Scientist: The site on RecU, a Holliday junction resolvase from Entomoplasmatales, mixes greasy helix side chains with glutamates and lysine-bearing loops. How does a nanobody cover the nonpolar parts while satisfying the polar groups around them?

The target is MIPLKNKGMFLETILNITNKKYNDENICLVNKIPTNFKILSNEFSDKRTFVFDQNYNCDYIGVYKGEYIEFEAKETSKKYFDFNLIRNNQNEKMQKVNNYGGLSFLIIYFSEFETYFLADYISVKQWVFNNKKRVPYEWFTKFAYEIFLSSDLKLDYLKGINNILKK

The starting nanobody, numbered sequentially rather than by an antibody scheme, is QVQLVESGGGLVQAGGSLRLSCAASGSTLGGGMNGWYRQAPGKERELVAAILGKRGKAYYADSVKGRFTISRDNAKNTVYLQMNSLKPEDTAVYYCAAHLGRDSYDYWGQGTQVTVSS

Predicted complex (target, then binder):
Amino acid sequence: MIPLKNKGMFLETILNITNKKYNDENICLVNKIPTNFKILSNEFSDKRTFVFDQNYNCDYIGVYKGEYIEFEAKETSKKYFDFNLIRNNQNEKMQKVNNYGGLSFLIIYFSEFETYFLADYISVKQWVFNNKKRVPYEWFTKFAYEIFLSSDLKLDYLKGINNILKK
Amino acid sequence: QVQLVESGGGLVQAGGSLRLSCAASGSTLGGGMNGWYRQAPGKERELVAAILGKRGKAYYADSVKGRFTISRDNAKNTVYLQMNSLKPEDTAVYYCAAHLGRDSYDYWGQGTQVTVSS
Repeated sequence: MIPLKNKGMFLETILNITNKKYNDENICLVNKIPTNFKILSNEFSDKRTFVFDQNYNCDYIGVYKGEYIEFEAKETSKKYFDFNLIRNNQNEKMQKVNNYGGLSFLIIYFSEFETYFLADYISVKQWVFNNKKRVPYEWFTKFAYEIFLSSDLKLDYLKGINNILKK
Repeated sequence: QVQLVESGGGLVQAGGSLRLSCAASGSTLGGGMNGWYRQAPGKERELVAAILGKRGKAYYADSVKGRFTISRDNAKNTVYLQMNSLKPEDTAVYYCAAHLGRDSYDYWGQGTQVTVSS
């Protein structure tokens, strides 16, 4: 049974359709890492707790033009992106990807503005380190790459990757 | 509180037609994506058709193009899926879904069974 309310269905649907189109066009292979039930343990208790995660986390990995890529996709209804929405293990993974020569980035949907941005993960992390955890929408308009959703539900995020790779 | 209630499912012979309805309450549908997903036994849930944004541009999965038509009646706060030339492969539970944008949540109906017999 599908939950009556959750997060991330819209963006996940878009990316699944987009990634299938890229694969069908022989451009790149990008897969979503499945999210399953979590087992929570209380080290002071014999009980184990299972939590069904109704908030979908969009973890994607792939290869494009010989580059290993990994990204997170998040949506916000705020006029900022809260960097705390990226879990600690996701931050560690994306930093390691960058350290080993791969490309890590974020796709952020600002629902109030109906705009999508692709941002280099390291650039966002550096801004957060020097400023604050809430990255304003204005930062994305200046330093991220706006990407666009077609009526075929194709999000053209490879254009954003190409812009990062030019550097 | 946002609620989506589907109706119009049932048993139909191949080649027949059904119209599904999804009535929304607790919010208006007009700002985000409103659509229909389906899930057949043993298969992944798939997007069948959607209306995007205020202008209501329609998207259809390749498997249903030319046979299904999605529409939205803003006065009744209802999304419809007209299903023509039905095939046994269209047999599934159909779920209405709405992404409203302003609260970052996705809302689902309970689902309605569509069964197409040969």

Colleague: Each candidate carries replacements in the nanobody and is compared with the parent sequence, the best design so far. All structures and binding outcomes here are computed, not measured.

Scientist: Take Met33Phe/Tyr59Asn/Asp106Tyr. Met33 rests on target Phe10, Tyr59 on target Asp152 and Leu153, and Asp106 hydrogen-bonds to the target backbone at Asn6 and Met9.

Colleague: Predicted binding is sharply reduced, and no reliable pose emerges. Three contact points change together, so none can be singled out.

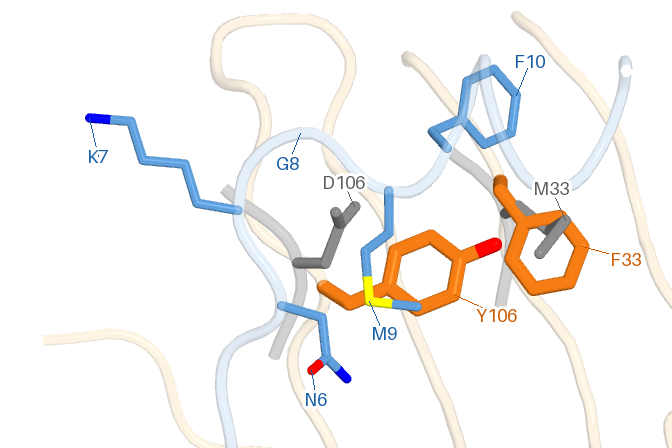
Asp106Tyr and Met33Phe near target Asn6, Met9 and Phe10, with old side chains gray, new ones orange and target residues blue. Only one of the repeated predictions is pictured each time, with dashes for its possible hydrogen bonds; the text goes by what most predictions agree on, which may be fewer bonds.

Scientist: What about Tyr59Arg/Ser104Tyr/Tyr105Ile? In CDR3, Ser104 bonds to the backbone of target Ser77, and Tyr105 lies against target Lys5 and Lys7.

Colleague: Again predicted binding is greatly reduced. The nanobody cannot be placed with confidence, so contacts offer no explanation.

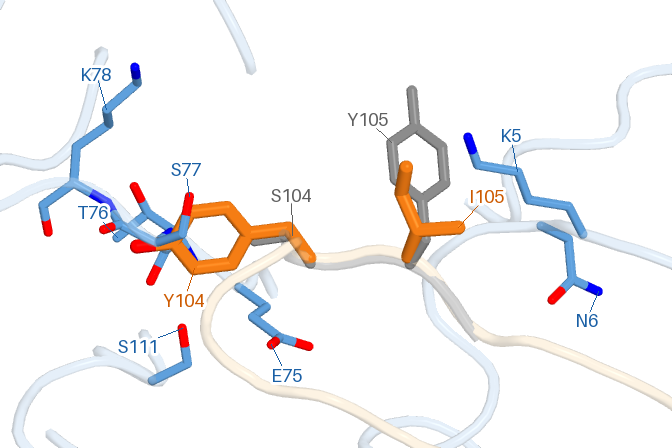
Ser104Tyr and Tyr105Ile, overlaid on the parent's pose, near target Lys5, Glu75 and Ser77.

Scientist: And His99Val/Gly101Leu? His99 touches target Phe10 and bonds to target Glu75, while the Gly101 backbone bonds to target Ser111.

Colleague: Predicted binding is much reduced, with the pose uncertain. Valine cannot make histidine's hydrogen bond, and leucine may restrict a loop that needs glycine's flexibility.

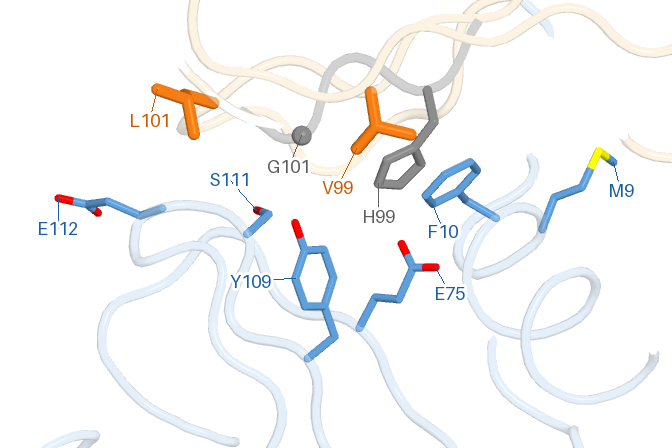
His99Val and Gly101Leu beside target Phe10, Glu75 and Ser111.

Scientist: Consider Met33Pro/Tyr59Gly, changing the CDR1 contact with target Phe10 and the CDR2 contact with target Asp152 and Leu153.

Colleague: Predicted binding is greatly improved, and this becomes the parent sequence. Pro33 still meets Phe10, while Gly59 only grazes the target. Framework Leu47 gains target Ile17 and Leu153, Leu52 moves from Leu153 to target Leu149, and Tyr37 leaves target Thr13. Removing the ring may let these nonpolar surfaces fit together, though proline could also contribute.

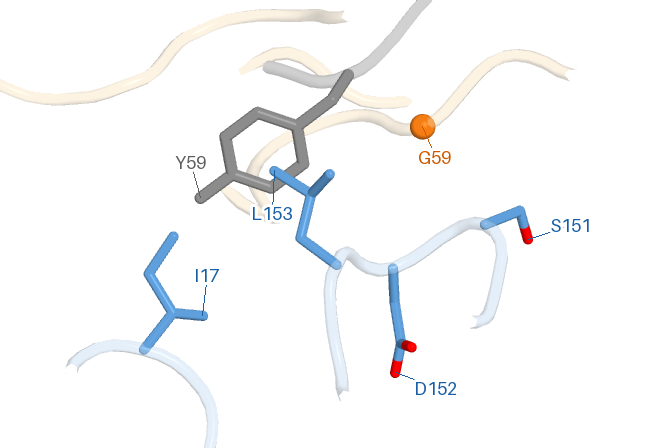
Tyr59Gly near target Ile17, Asp152 and Leu153.

Scientist: Next is Lys57Arg/Arg102Ser/Tyr107Asp. Lys57 brushes target Leu149 through Ser151, Arg102 brushes target Ser77, and Tyr107 leans on target Lys5.

Colleague: With predicted binding improved, all three join the parent sequence. Arg57 bonds to the Leu149 backbone, Ser102 nestles against target Glu75 and bonds to its backbone, and Asp107 hardly reaches Lys5. The new hydrogen bonds plausibly outweigh those lost elsewhere, including His99's to Glu75.

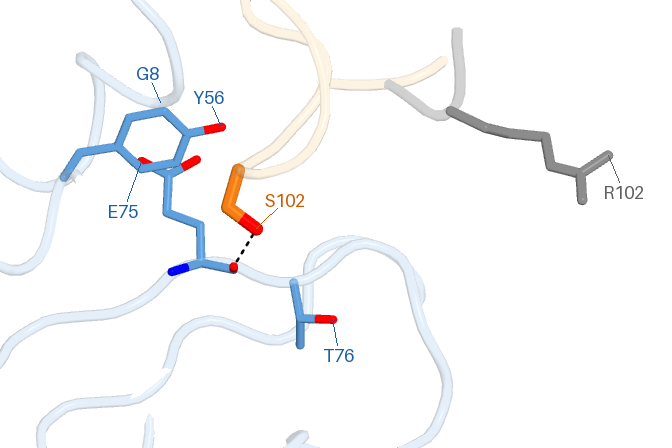
Arg102Ser near target Glu75 and Thr76, with the old binder overlaid on the new pose.

Scientist: How does Arg55Lys/Gly101Phe/Tyr105Asp fare? Arg55 holds target Glu114 by packing and a backbone bond, Gly101 skims target Gly8 and Glu75, and Tyr105 covers target Lys5, Asn6 and Lys7.

Colleague: Predicted binding is sharply reduced. Lys55 keeps its contacts, but the pose shifts, Phe101 makes little contact, Asp105 makes none consistently, and Ser102 leaves Glu75. The CDR3 changes seem the likelier cause.

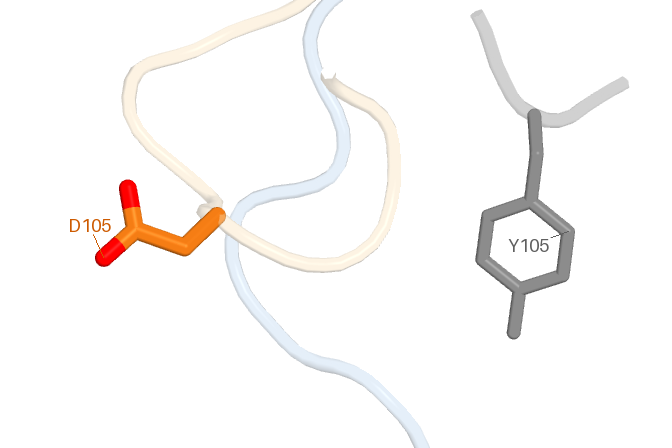
Tyr105Asp, with the old binder overlaid on the new pose and no target residue near enough to draw.

Scientist: Suppose we take Arg57Tyr/Gly101Asp, with Arg57 bonded to target Leu149 and Gly101 close to target Glu75.

Colleague: That leaves predicted binding heavily reduced, without a dependable pose. The arginine bond is forfeited, and aspartate might repel Glu75.

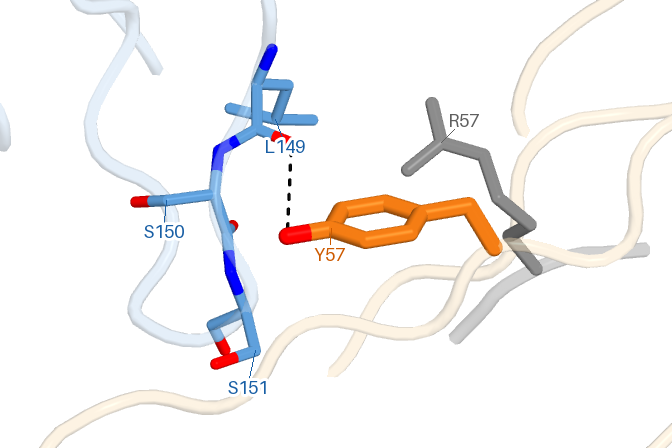
Arg57Tyr beside target Leu149, Ser150 and Ser151.

Scientist: And Ala58Thr/Gly59Asn? Both old residues lightly touch target Ser151, and Gly59 also skims target Leu153.

Colleague: Predicted binding is greatly reduced, and the placement is unresolved. Perhaps this stretch of CDR2 lacks room for larger side chains.

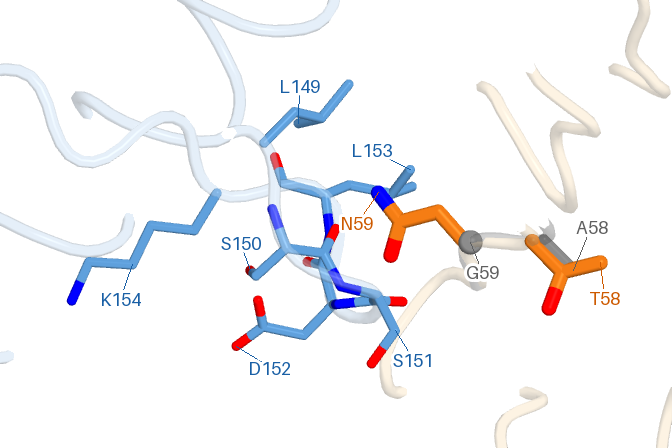
Gly59Asn and Ala58Thr, overlaid on the parent's pose, near target Ser151 and Leu153.

Scientist: Now Lys54Arg/His99Tyr/Gly101Asn. Lys54 forms a salt bridge with target Glu112 and contacts target Glu114, His99 sits on target Phe10, and Gly101 is near target Glu75.

Colleague: The candidate's predicted binding is much reduced. Arg54 bridges to Glu114 instead, Tyr99 moves to target Ser111, Asn101 grazes target Ser77, and Asp106 loses both bonds to the target backbone. A disturbed CDR3 may be responsible.

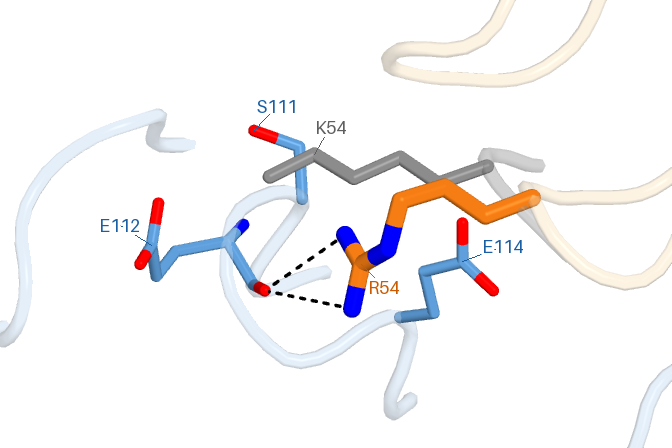
Lys54Arg beside target Glu112 and Glu114.

Scientist: What of Leu52Met/Gly53Leu/Tyr105Ile? Leu52 rests on target Leu149, Gly53 skims target Glu114, and Tyr105 covers target Lys5 through Lys7.

Colleague: Predicted binding is reduced. In a shifted pose, Met52 and Leu53 engage Glu114, while Ile105 makes only glancing contact. Arg57 and Ser102 lose their hydrogen bonds, which new packing on target Phe10 apparently cannot offset.

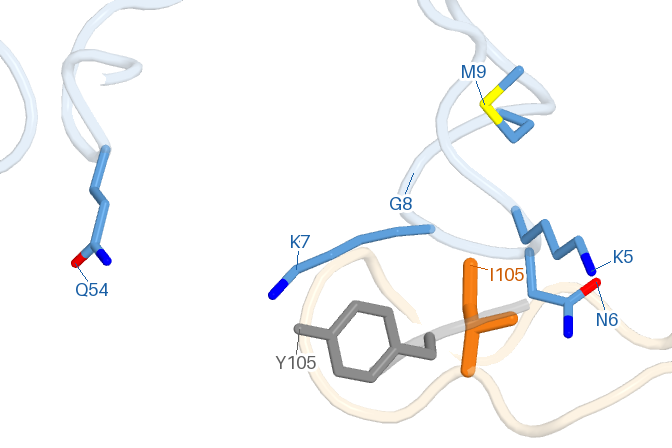
Tyr105Ile near target Lys5, Asn6 and Lys7.

Scientist: Then His99Phe/Tyr105Gln, at the contacts with target Phe10 and the target's Lys5 loop?

Colleague: Here predicted binding is strongly reduced. Phe99 keeps Phe10 and adds a backbone bond to target Lys7, but Gln105 touches little and the pose moves. Ser102 loses target Glu75 and Asp106 its bond to target Asn6, suggesting that CDR3 sits less well.

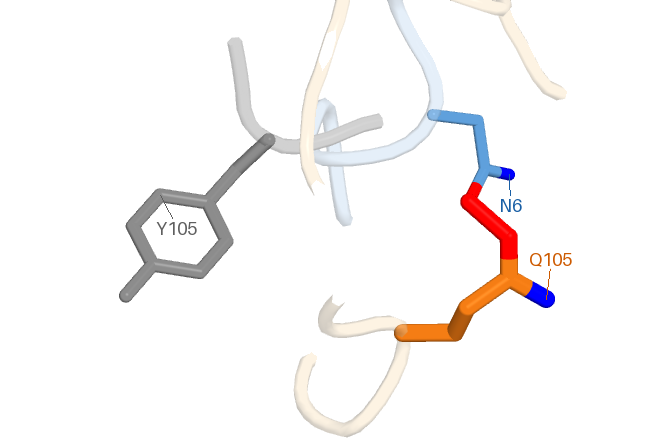
Tyr105Gln near target Asn6, with the old binder overlaid on the new pose.

Scientist: Consider Asp103Val/Asp106Tyr. Asp103 brushes target Lys7, Ser77 and Lys78, and Asp106 bonds to the target backbone at Asn6 and Met9.

Colleague: Predicted binding is reduced. Both new side chains make scant contact, and the bonds from positions 102 and 106 disappear. Removing two negative charges near the target's lysines may also matter.

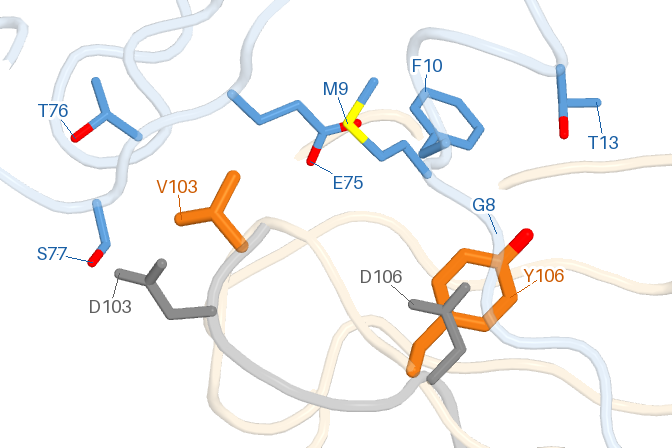
Asp103Val and Asp106Tyr near target Met9, Glu75 and Ser77.

Scientist: What happens with Gly59Tyr/His99Arg/Ser104Val? Gly59 skims target Ser151 and Leu153, His99 contacts target Phe10, and Ser104 brushes target Lys7 and Gly8.

Colleague: Predicted binding is sharply reduced. The pose shifts, Arg99 forms a salt bridge with target Glu75, and Val104 contributes little contact. Tyr59 returns to target Asp152 and Leu153, while Leu47 loses Leu153 and target Ile17. That reverses the earlier repacking, suggesting the ring obstructs Leu47, although it is not tested alone.

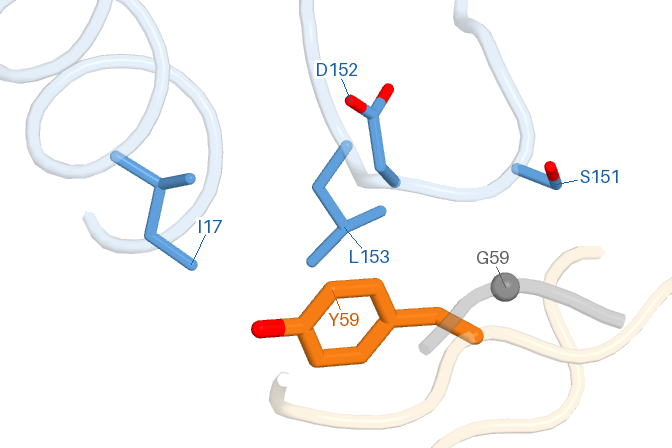
Gly59Tyr near target Ile17, Asp152 and Leu153.

Scientist: And Gly53Arg/Tyr105Trp, where glycine grazes target Glu114 and tyrosine covers target Lys5 through Lys7?

Colleague: The result is reduced predicted binding. Trp105 keeps those contacts, Arg53 adds a backbone bond to Glu114, and other contacts appear too. Leu52 does lose target Leu149, but the contacts do not clearly explain the decline.

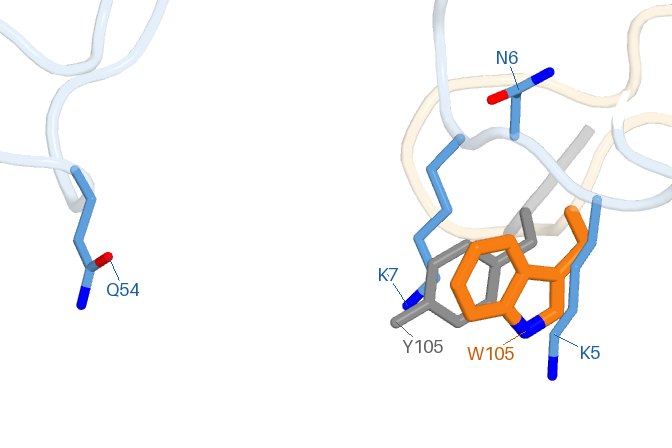
Tyr105Trp beside target Lys5, Asn6 and Lys7.

Scientist: Take Ser104Lys/Asp106Gln. Ser104 lightly touches target Lys7 and Gly8, and Asp106 bonds to target Asn6 and Met9.

Colleague: Predicted binding is essentially unchanged, so the parent sequence stays. Both new residues merely brush that loop, and the hydrogen bonds from positions 102 and 106 vanish. Those bonds therefore seem dispensable here, which tempers the earlier explanations.

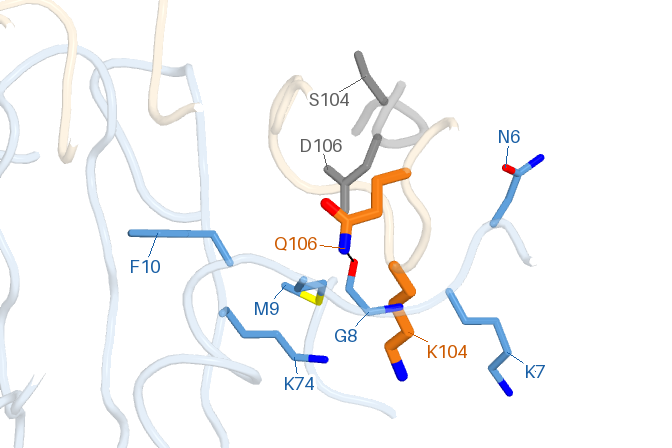
Asp106Gln and Ser104Lys near target Asn6, Lys7 and Met9.

Scientist: How about Arg57Ser/Tyr105Trp, changing the bond to target Leu149 and the ring on target Lys5 through Lys7?

Colleague: Predicted binding is reduced. Ser57 has no lasting contact, probably being too short, and Trp105 moves to target Pro3. Tryptophan features in two reduced candidates, so it may share the blame.

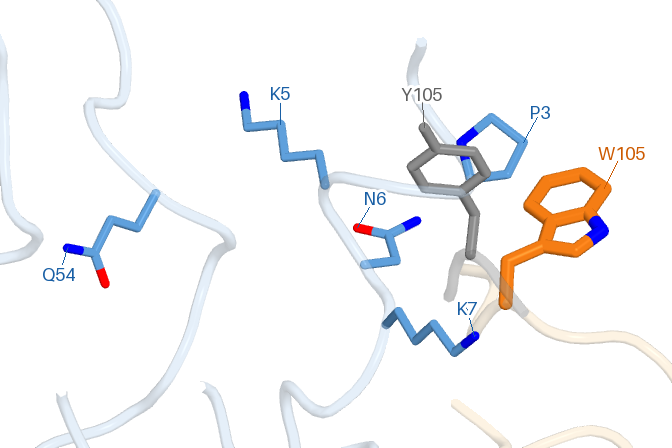
Tyr105Trp near target Pro3, Lys5 and Lys7.

Scientist: Next, Ala50Val/Ser102Val/Asp106Ser. Ala50 grazes target Phe10, Ser102 holds target Glu75, and Asp106 bonds to target Asn6 and Met9.

Colleague: This gives greatly reduced predicted binding. Val50 packs against Phe10 and Ser106 bonds to Asn6, but Val102 only skims target Ser77. Leu52 trades target Leu149 for Phe10, and Lys54 and Tyr105 lose some packing, so the cost may be spread across both loops.

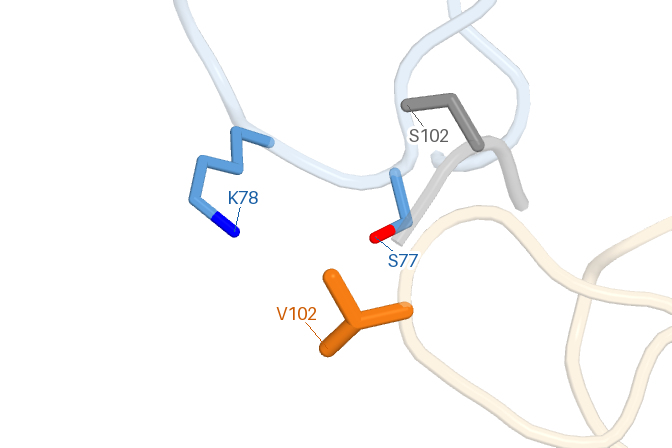
Ser102Val near target Ser77 and Lys78, with the old binder overlaid on the new pose.

Scientist: And Lys54Gln/Tyr105Asn? Lys54 pairs with target Glu112 and contacts target Glu114, while Tyr105 covers target Lys5 through Lys7.

Colleague: Predicted binding is about unchanged, and the parent sequence remains. Gln54 keeps the backbone bond to Glu114, and Asn105 still rests on Lys7. Neither the salt bridge nor the aromatic ring appears essential.

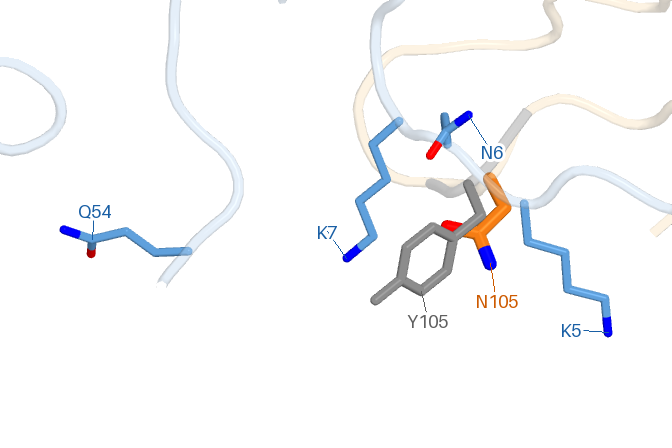
Tyr105Asn near target Lys5, Asn6 and Lys7.

Scientist: Which design comes out best overall?

Colleague: The one carrying Met33Pro/Lys57Arg/Tyr59Gly/Arg102Ser/Tyr107Asp, with predicted binding greatly improved over the start and a confidently modelled interface.

Its sequence is QVQLVESGGGLVQAGGSLRLSCAASGSTLGGGPNGWYRQAPGKERELVAAILGKRGRAGYADSVKGRFTISRDNAKNTVYLQMNSLKPEDTAVYYCAAHLGSDSYDDWGQGTQVTVSS

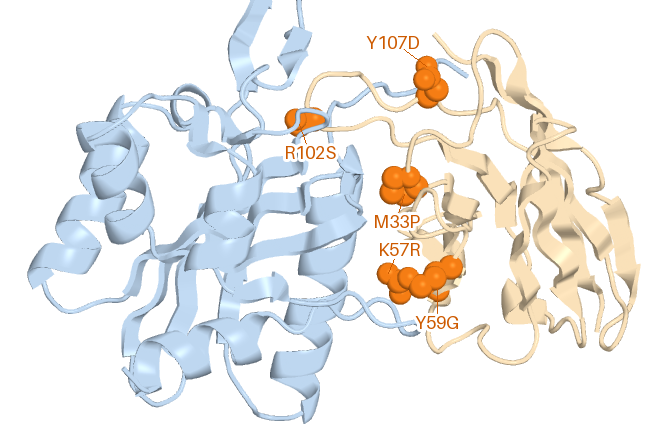
The final complex, with the target pale blue, the binder pale orange and side chains that differ from the start as orange spheres.

Scientist: So what does this target want from a binder?

Colleague: The predictions favor nonpolar packing at the core: binder Pro33 and His99 on target Phe10, Leu47 on target Thr13, Ile17 and Leu153, and Leu52 on target Leu149. Glycine at binder position 59 seems to leave room for that fit.

Around it, they favor polar contacts with the target backbone, from Arg57 to Leu149, Tyr60 to Ser151 and a small Ser102 to Glu75. Binder positions 54 and 55 use their own backbones to hold target Glu114, and Asp62 pairs with target Lys21. Positions 54 and 104 through 106 tolerate some polar alternatives.

They disfavor enlarging the binder's Gly53, Gly59 or Gly101, replacing His99 or Arg57, and putting bulky or greasy residues in place of Ser102 or Asp106. Since replacements always come in groups, these preferences remain inferences.